Client: The target is a cupin domain-containing protein from Oceanithermus: MTRAVRLPLAQLAAGGRFELPGWPGLEVRRLTAAEARGEGRALYLLVAGELLVDLPDGRYLHLRPGEAAEVDGAHALSPIEEAVVLEWKPSS

The starting design is an 85-residue minibinder: SALEGLSKEEWEELVQALIEDLEAAIEEAKEEAGEEEEGQEIIESLETALELLKKHPKSKQAFEFGLRQHARALKYMQELEEAAQ

Predicted starting complex, target first:
């Protein structure tokens, strides 16, 4: 029997952050006006809003919905407007 | 910070001033940078900052990003000027 579940990502992130059961290291996050710092390897897929991924030396990635950033190292997430992002951080 | 406590009109004036500064910096960078990779990256970052600020004129994050990219561009152009002497 096939199991299927629709994942309403923005609703799941209503409280700020929601780890997807059965998918280790995969979360949906709601980012508001505050910058969020990160480090290490991560994949970010922007679901809604508009986001900058700030990198060292003033570099950046500009994401619109449907776009993703792969990063490995120090970075910061700067939501230009409230953003919903699917974040994957693989285990070591 | 200087951004807190501003009236709507004061904020709009700051945003418009930064838009004008970004537009001027883009024009100057296009004249001075040529086709060098670093110069083209600076121009692209200024254009992105301008786009975000125009699209999101109430966004503090867009304004702060614009300030950073403007400062980065001024430093780059100063370095070009010093290297030419």
């Amino acid at each position: 029997m096939t199991r299927a579940v629709r994942l309403p990502l923005a609703q799941l992130a209503a409280g700020g952050r929601f780890e997807l059961p059965g998918w280790p290291g995969l979360e949906v996050r709601r980012l508001t006006a505050a910058e969020a710092r990160g480090e290490g390897r991560a994949l970010y897929l922007l679901v809604a809003g508009e986001l900058l991924v700030d990198l060292p030396d003033g570099r950046y990635l500009h994401l619109r919905p449907g776009e993703a950033a792969e990063v490995d190292g120090a970075h910061a997430l700067s939501p230009i407007e409230e953003a919903v992002v699917l974040e994957w951080k693989p285990s070591s | 910070s200087a951004l807190e406590g501003l009236s709507k009109e004061e904020w709009e004036e700051l945003v418009q001033a930064l838009i004008e500064d970004l537009e001027a910096a883009i024009e100057e960078a296009k004249e001075e940078a040529g086709e060098e990779e670093e110069g083209q990256e600076i121009i692209e970052s200024l254009e992105t900052a301008l786009e975000l600020l125009k699209k999101h004129p109430k966004s503090k994050q867009a304004f702060e990003f614009g300030l950073r990219q403007h400062a980065r561009a001024l430093k780059y152009m100063q370095e070009l000027e010093e290297a030419a002497q």

Where do they meet?

Consultant: Binder helices 2 and 3 and their connecting loop cover target strands bearing Leu52, Tyr60 and His62, plus a target loop bearing Ile80. The binder has its own Leu52 too. All structures and binding outcomes here are computed, not measured.

Client: Give me a call on the binder's serine 45 to glycine: keep, cut, or indifferent?

Consultant: Indifferent; predicted binding is flat. Ser45, in helix 2, rests against target Tyr60, which glycine only grazes, so that contact seems dispensable. The starting design remains the current lead.

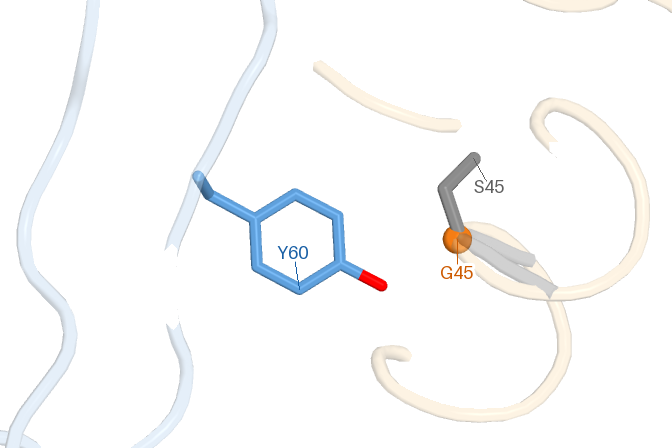
Serine 45 to glycine beside target Tyr60, with the old side chain gray, the new orange and the target blue. These views use one predicted model apiece and draw its polar contacts as dashes; the text goes by what most predictions agree on, which may be fewer bonds.

Client: Is combining serine 45 to isoleucine, leucine 52 to glutamine and phenylalanine 65 to methionine neutral?

Consultant: No, it's predicted to be very detrimental. Binder Leu52 nestles among target Glu50, Leu52, His62 and Ile80, while Phe65, in helix 3, covers target Leu52 and Tyr60. Polar glutamine may suit this greasy patch poorly, but the candidate has no reliable placement, and no substitution is isolated.

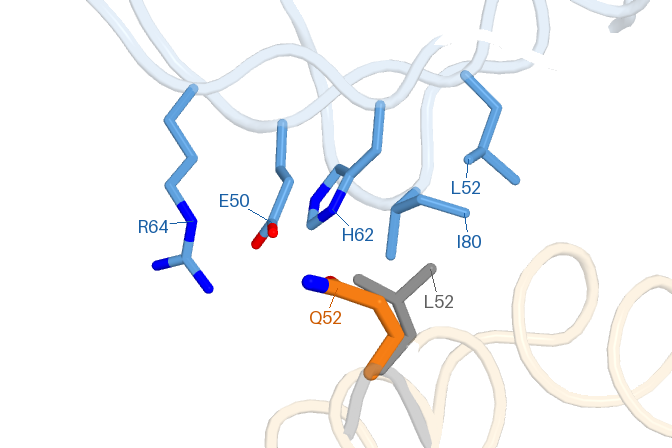
Leucine 52 to glutamine, overlaid on the earlier pose, near target Leu52, His62 and Ile80.

Client: Does it attach better after serine 59 to methionine?

Consultant: No, it's predicted to attach less well. The binder's loop residue Ser59 hydrogen-bonds to the backbone of target Ile80. Methionine lacks that hydroxyl, a plausible cause, though its position is uncertain.

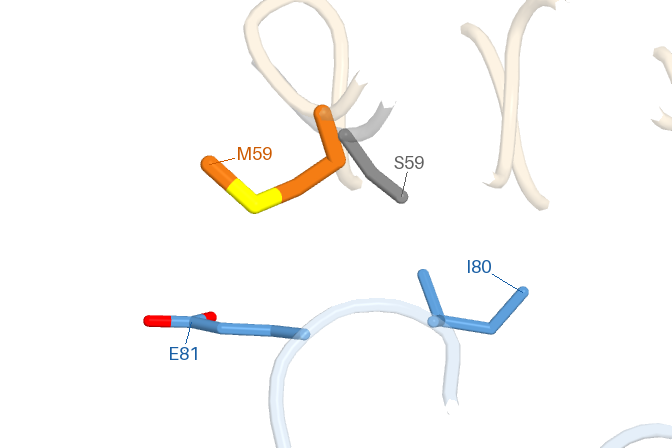
Serine 59 to methionine near target Ile80 and Glu81.

Client: I'm considering ordering glutamine 61 to asparagine. Better or worse?

Consultant: Better; predicted binding improves, making this the current lead. In helix 3, Gln61 bonds to the backbone of target Ala33; the shorter asparagine instead bonds to that of target Pro79 and touches Ser78. Binder Gln69 also gains target Gly58 and Tyr60, perhaps offsetting a lost salt bridge between binder Lys55 and target Glu50.

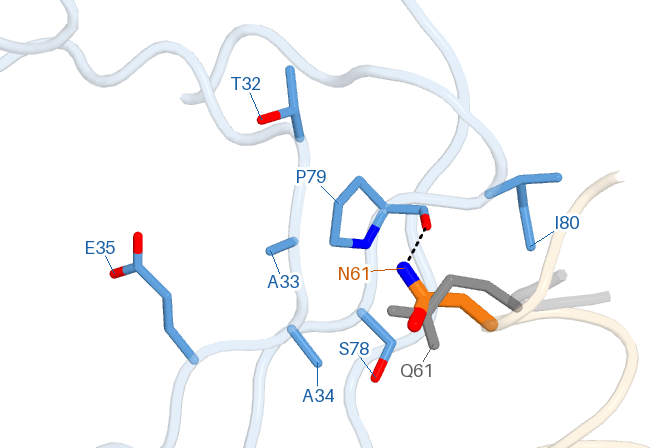
Glutamine 61 to asparagine near target Ala33, Ser78 and Pro79.

Client: Keep or cut serine 7 to threonine, leucine 18 to asparagine and alanine 24 to glycine?

Consultant: Keep; modelled binding improves, and all three join the current lead. These loop and helix 1 positions make no lasting target contact before or after, so contacts don't explain the gain.

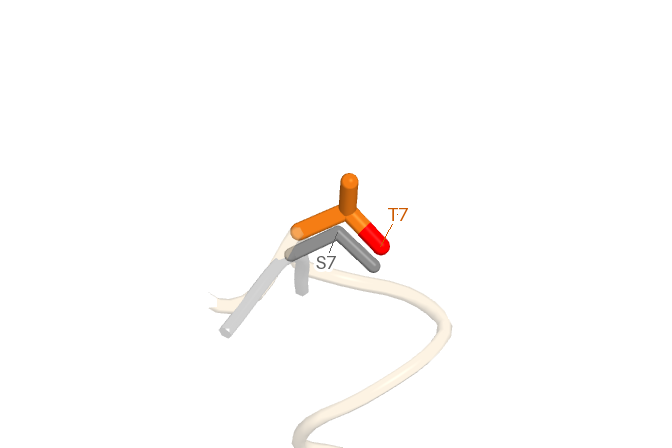
Serine 7 to threonine, with no target residue close enough to draw.

Client: Are glutamate 44 to tyrosine, asparagine 61 to threonine and glutamine 69 to glycine neutral together?

Consultant: No, predicted binding falls sharply. Position 44 still only brushes target Tyr60, and Thr61 keeps the bond to target Pro79. Gly69 gives up the backbone bond to target Gly58 and the contact with Tyr60, and may loosen helix 3. That makes it a suspect, though unproven.

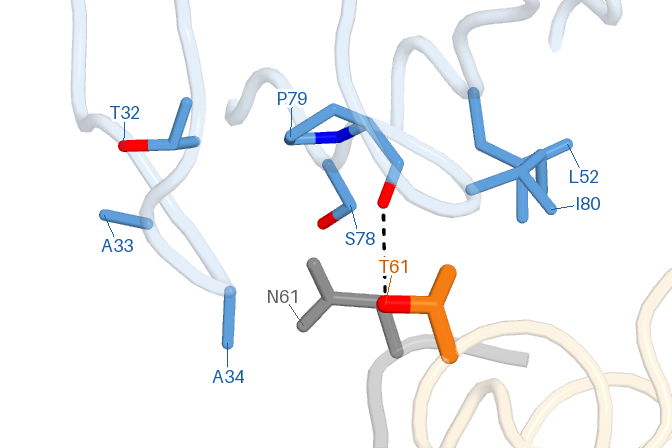
Asparagine 61 to threonine near target Ser78, Pro79 and Ile80.

Client: Does arginine 72 to tyrosine make it attach better?

Consultant: No, less well, by prediction. Arg72, in helix 3, hydrogen-bonds to the backbone of target Gly58. Tyrosine lies against target Asp57 and Gly58 without that bond, and binder Gln69 loses target Tyr60.

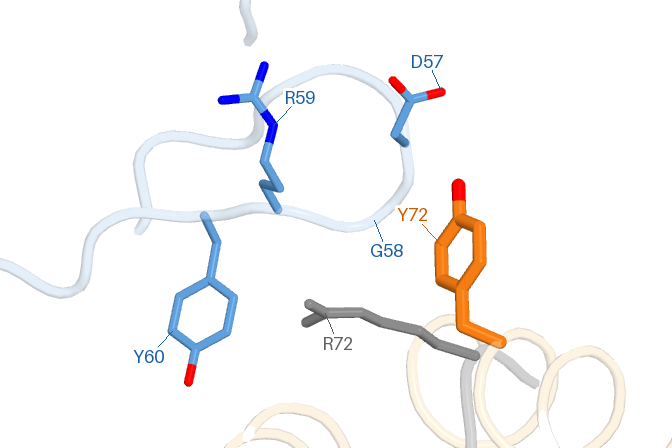
Arginine 72 to tyrosine near target Asp57 and Gly58.

Client: Would ordering arginine 72 to lysine get me better or worse binding?

Consultant: Worse; expected binding drops. Lysine keeps the bond to target Gly58 but not the snug contact, and binder Gln69 loses both target partners. Both replacements disturb Gln69, suggesting that arginine helps position it.

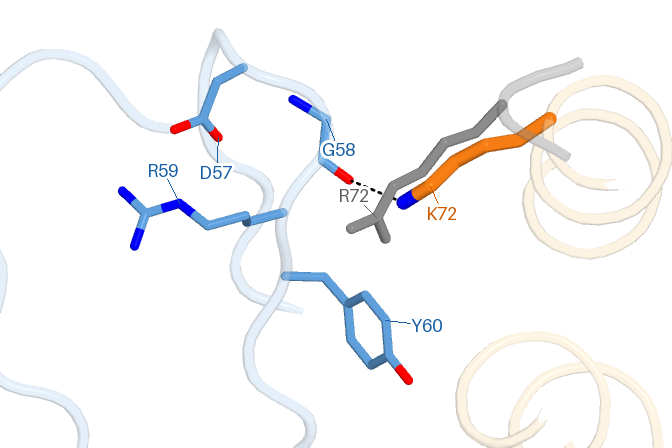
Arginine 72 to lysine near target Gly58 and Tyr60.

Client: What's your call on serine 45 to glutamine, phenylalanine 65 to alanine and glutamine 69 to tyrosine?

Consultant: Cut; predicted binding worsens greatly. All three original residues touch target Tyr60. Removing a ring and enlarging the others probably spoils that fit, but there is no dependable pose to inspect.

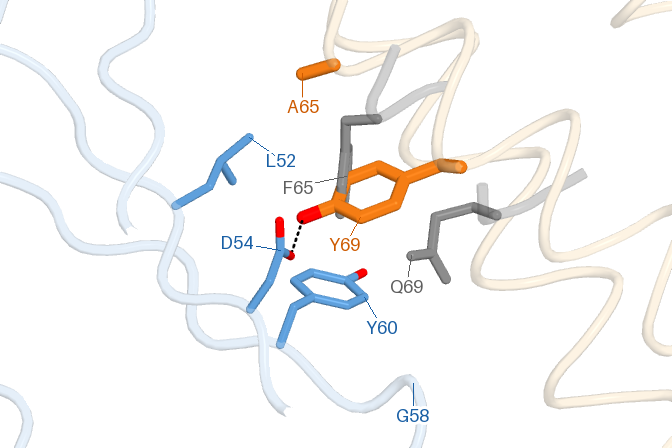
Glutamine 69 to tyrosine and phenylalanine 65 to alanine near target Leu52, Gly58 and Tyr60.

Client: Is glutamine 69 to tyrosine neutral alone?

Consultant: No, it's computed to be highly detrimental by itself. The docking becomes uncertain; presumably a rigid ring cannot copy glutamine's bond to target Gly58 while fitting against Tyr60.

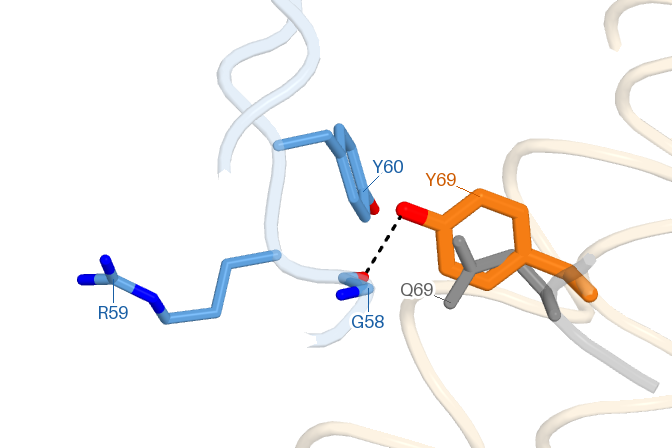
Glutamine 69 to tyrosine near target Gly58, Arg59 and Tyr60.

Client: Does it attach better with threonine 48 to valine, histidine 56 to isoleucine and asparagine 61 to methionine?

Consultant: No, far less well in the prediction. Val48, in helix 2, leans on target Tyr60, but loop position 56 loses its hydrogen bond to target Glu81, and Met61 leaves target Pro79 for Ala34 through Ala36. The binder shifts, and its Ser59 loses the bond to target Ile80. Greasy contacts apparently can't replace these polar anchors.

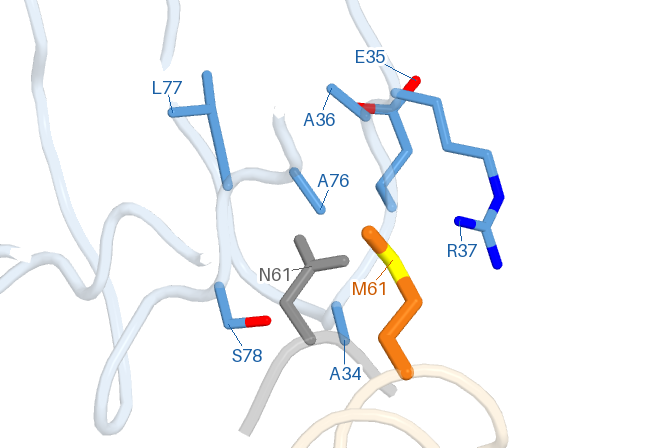
Asparagine 61 to methionine near target Ala34, Glu35 and Ala36, with the old binder overlaid on the new pose.

Client: Before I order histidine 56 to lysine, is it better or worse than the current lead?

Consultant: Worse; modelled binding drops. Lysine still touches target Ile80 and Glu81, replacing the hydrogen bond to Glu81 with a salt bridge. That looks favorable, so the contacts leave the loss unexplained.

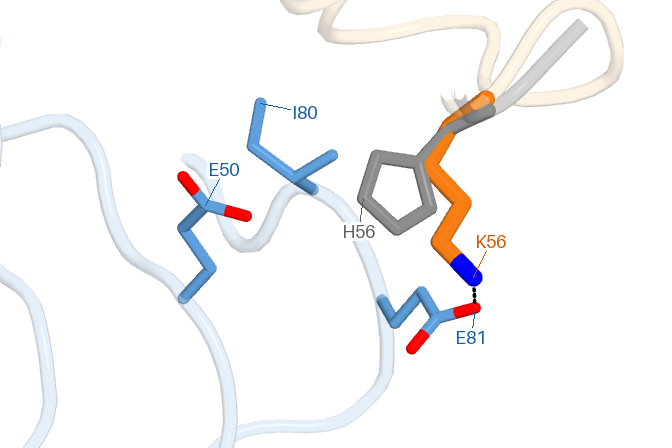
Histidine 56 to lysine near target Glu50, Ile80 and Glu81.

Client: Serine 45 to leucine: keep, cut, or indifferent?

Consultant: Cut; predicted binding is much worse, with no trustworthy pose. Since glycine is tolerated here, the space beside target Tyr60 probably admits only small residues.

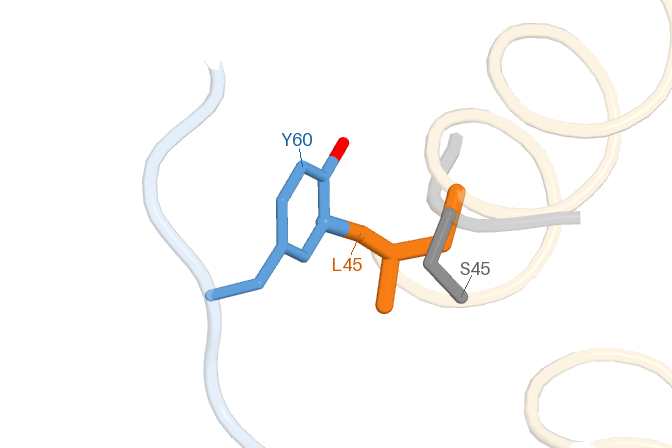
Serine 45 to leucine beside target Tyr60.

Client: Is a candidate with serine 45 to asparagine, leucine 52 to methionine and phenylalanine 65 to lysine neutral?

Consultant: No, it's expected to be severely detrimental, and its placement is unresolved. Asparagine may crowd target Tyr60, methionine may fit poorly between target His62 and Ile80, and lysine brings charge where a ring covered target Leu52. Their effects can't be separated.

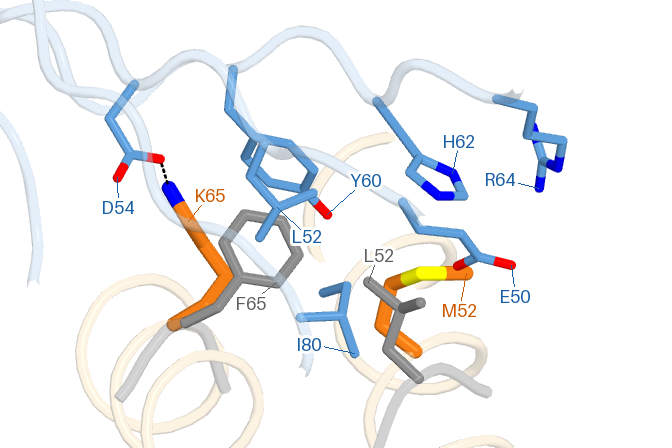
Leucine 52 to methionine and phenylalanine 65 to lysine near target Leu52, Tyr60, His62 and Ile80.

Client: Does it attach better after alanine 62 to valine?

Consultant: Yes, it's predicted to attach better, and becomes the current lead. Ala62, in helix 3, hardly reaches target Ile80; valine sits against it, plausibly filling a hydrophobic gap. Binder Asn61 adds a bond to the backbone of target Thr32.

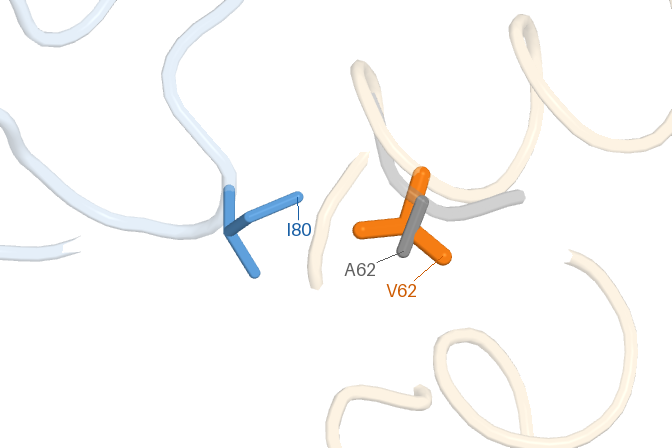
Alanine 62 to valine beside target Ile80.

Client: Should I order leucine 52 to tyrosine, serine 59 to phenylalanine and valine 62 to leucine together?

Consultant: No; predicted binding drops steeply. The original residues all meet target Ile80. Enlarging them likely overcrowds it, and phenylalanine lacks serine's hydrogen-bonding hydroxyl, though no credible pose confirms this.

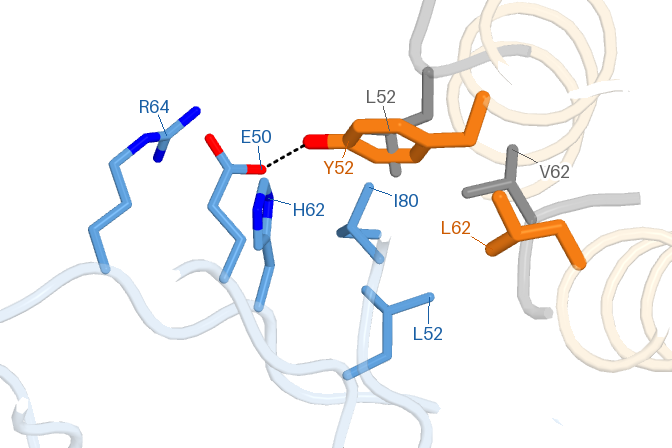
Leucine 52 to tyrosine and valine 62 to leucine near target His62 and Ile80.

Client: Which design is best overall?

Consultant: The one carrying Thr7, Asn18, Gly24, Asn61 and Val62, predicted to bind far better than the start: SALEGLTKEEWEELVQANIEDLEGAIEEAKEEAGEEEEGQEIIESLETALELLKKHPKSKNVFEFGLRQHARALKYMQELEEAAQ

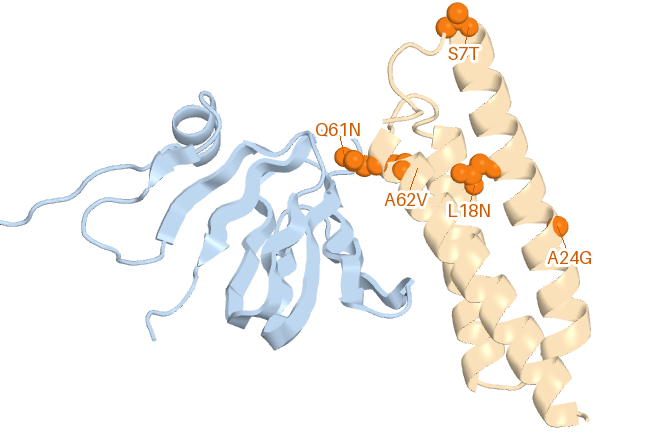
The final complex, with the target pale blue, the binder pale orange and side chains differing from the start as orange spheres.

Client: What does this target want from a binder?

Consultant: The predictions favor close-fitting hydrophobic side chains: binder Leu52 and Val62 around target Ile80, and binder Phe65 over target Leu52 and Tyr60. Positions 52 and 65 change only in combinations, so their preferences are less certain.

Around that core, they favor hydrogen bonds to the target's backbone, from binder Ser59 to Ile80, Asn61 to Thr32 and Pro79, and Gln69 to Gly58. They also favor binder His56 by target Glu81 and binder Arg72 by target Gly58. Binder Arg68 retains a salt bridge to target Asp54, though its value is untested.

They disfavor bulk at binder positions 45 and 59, tyrosine at 69 or 72, and lysine at 56 or 72. On this surface, precise fit appears to matter more than extra salt bridges.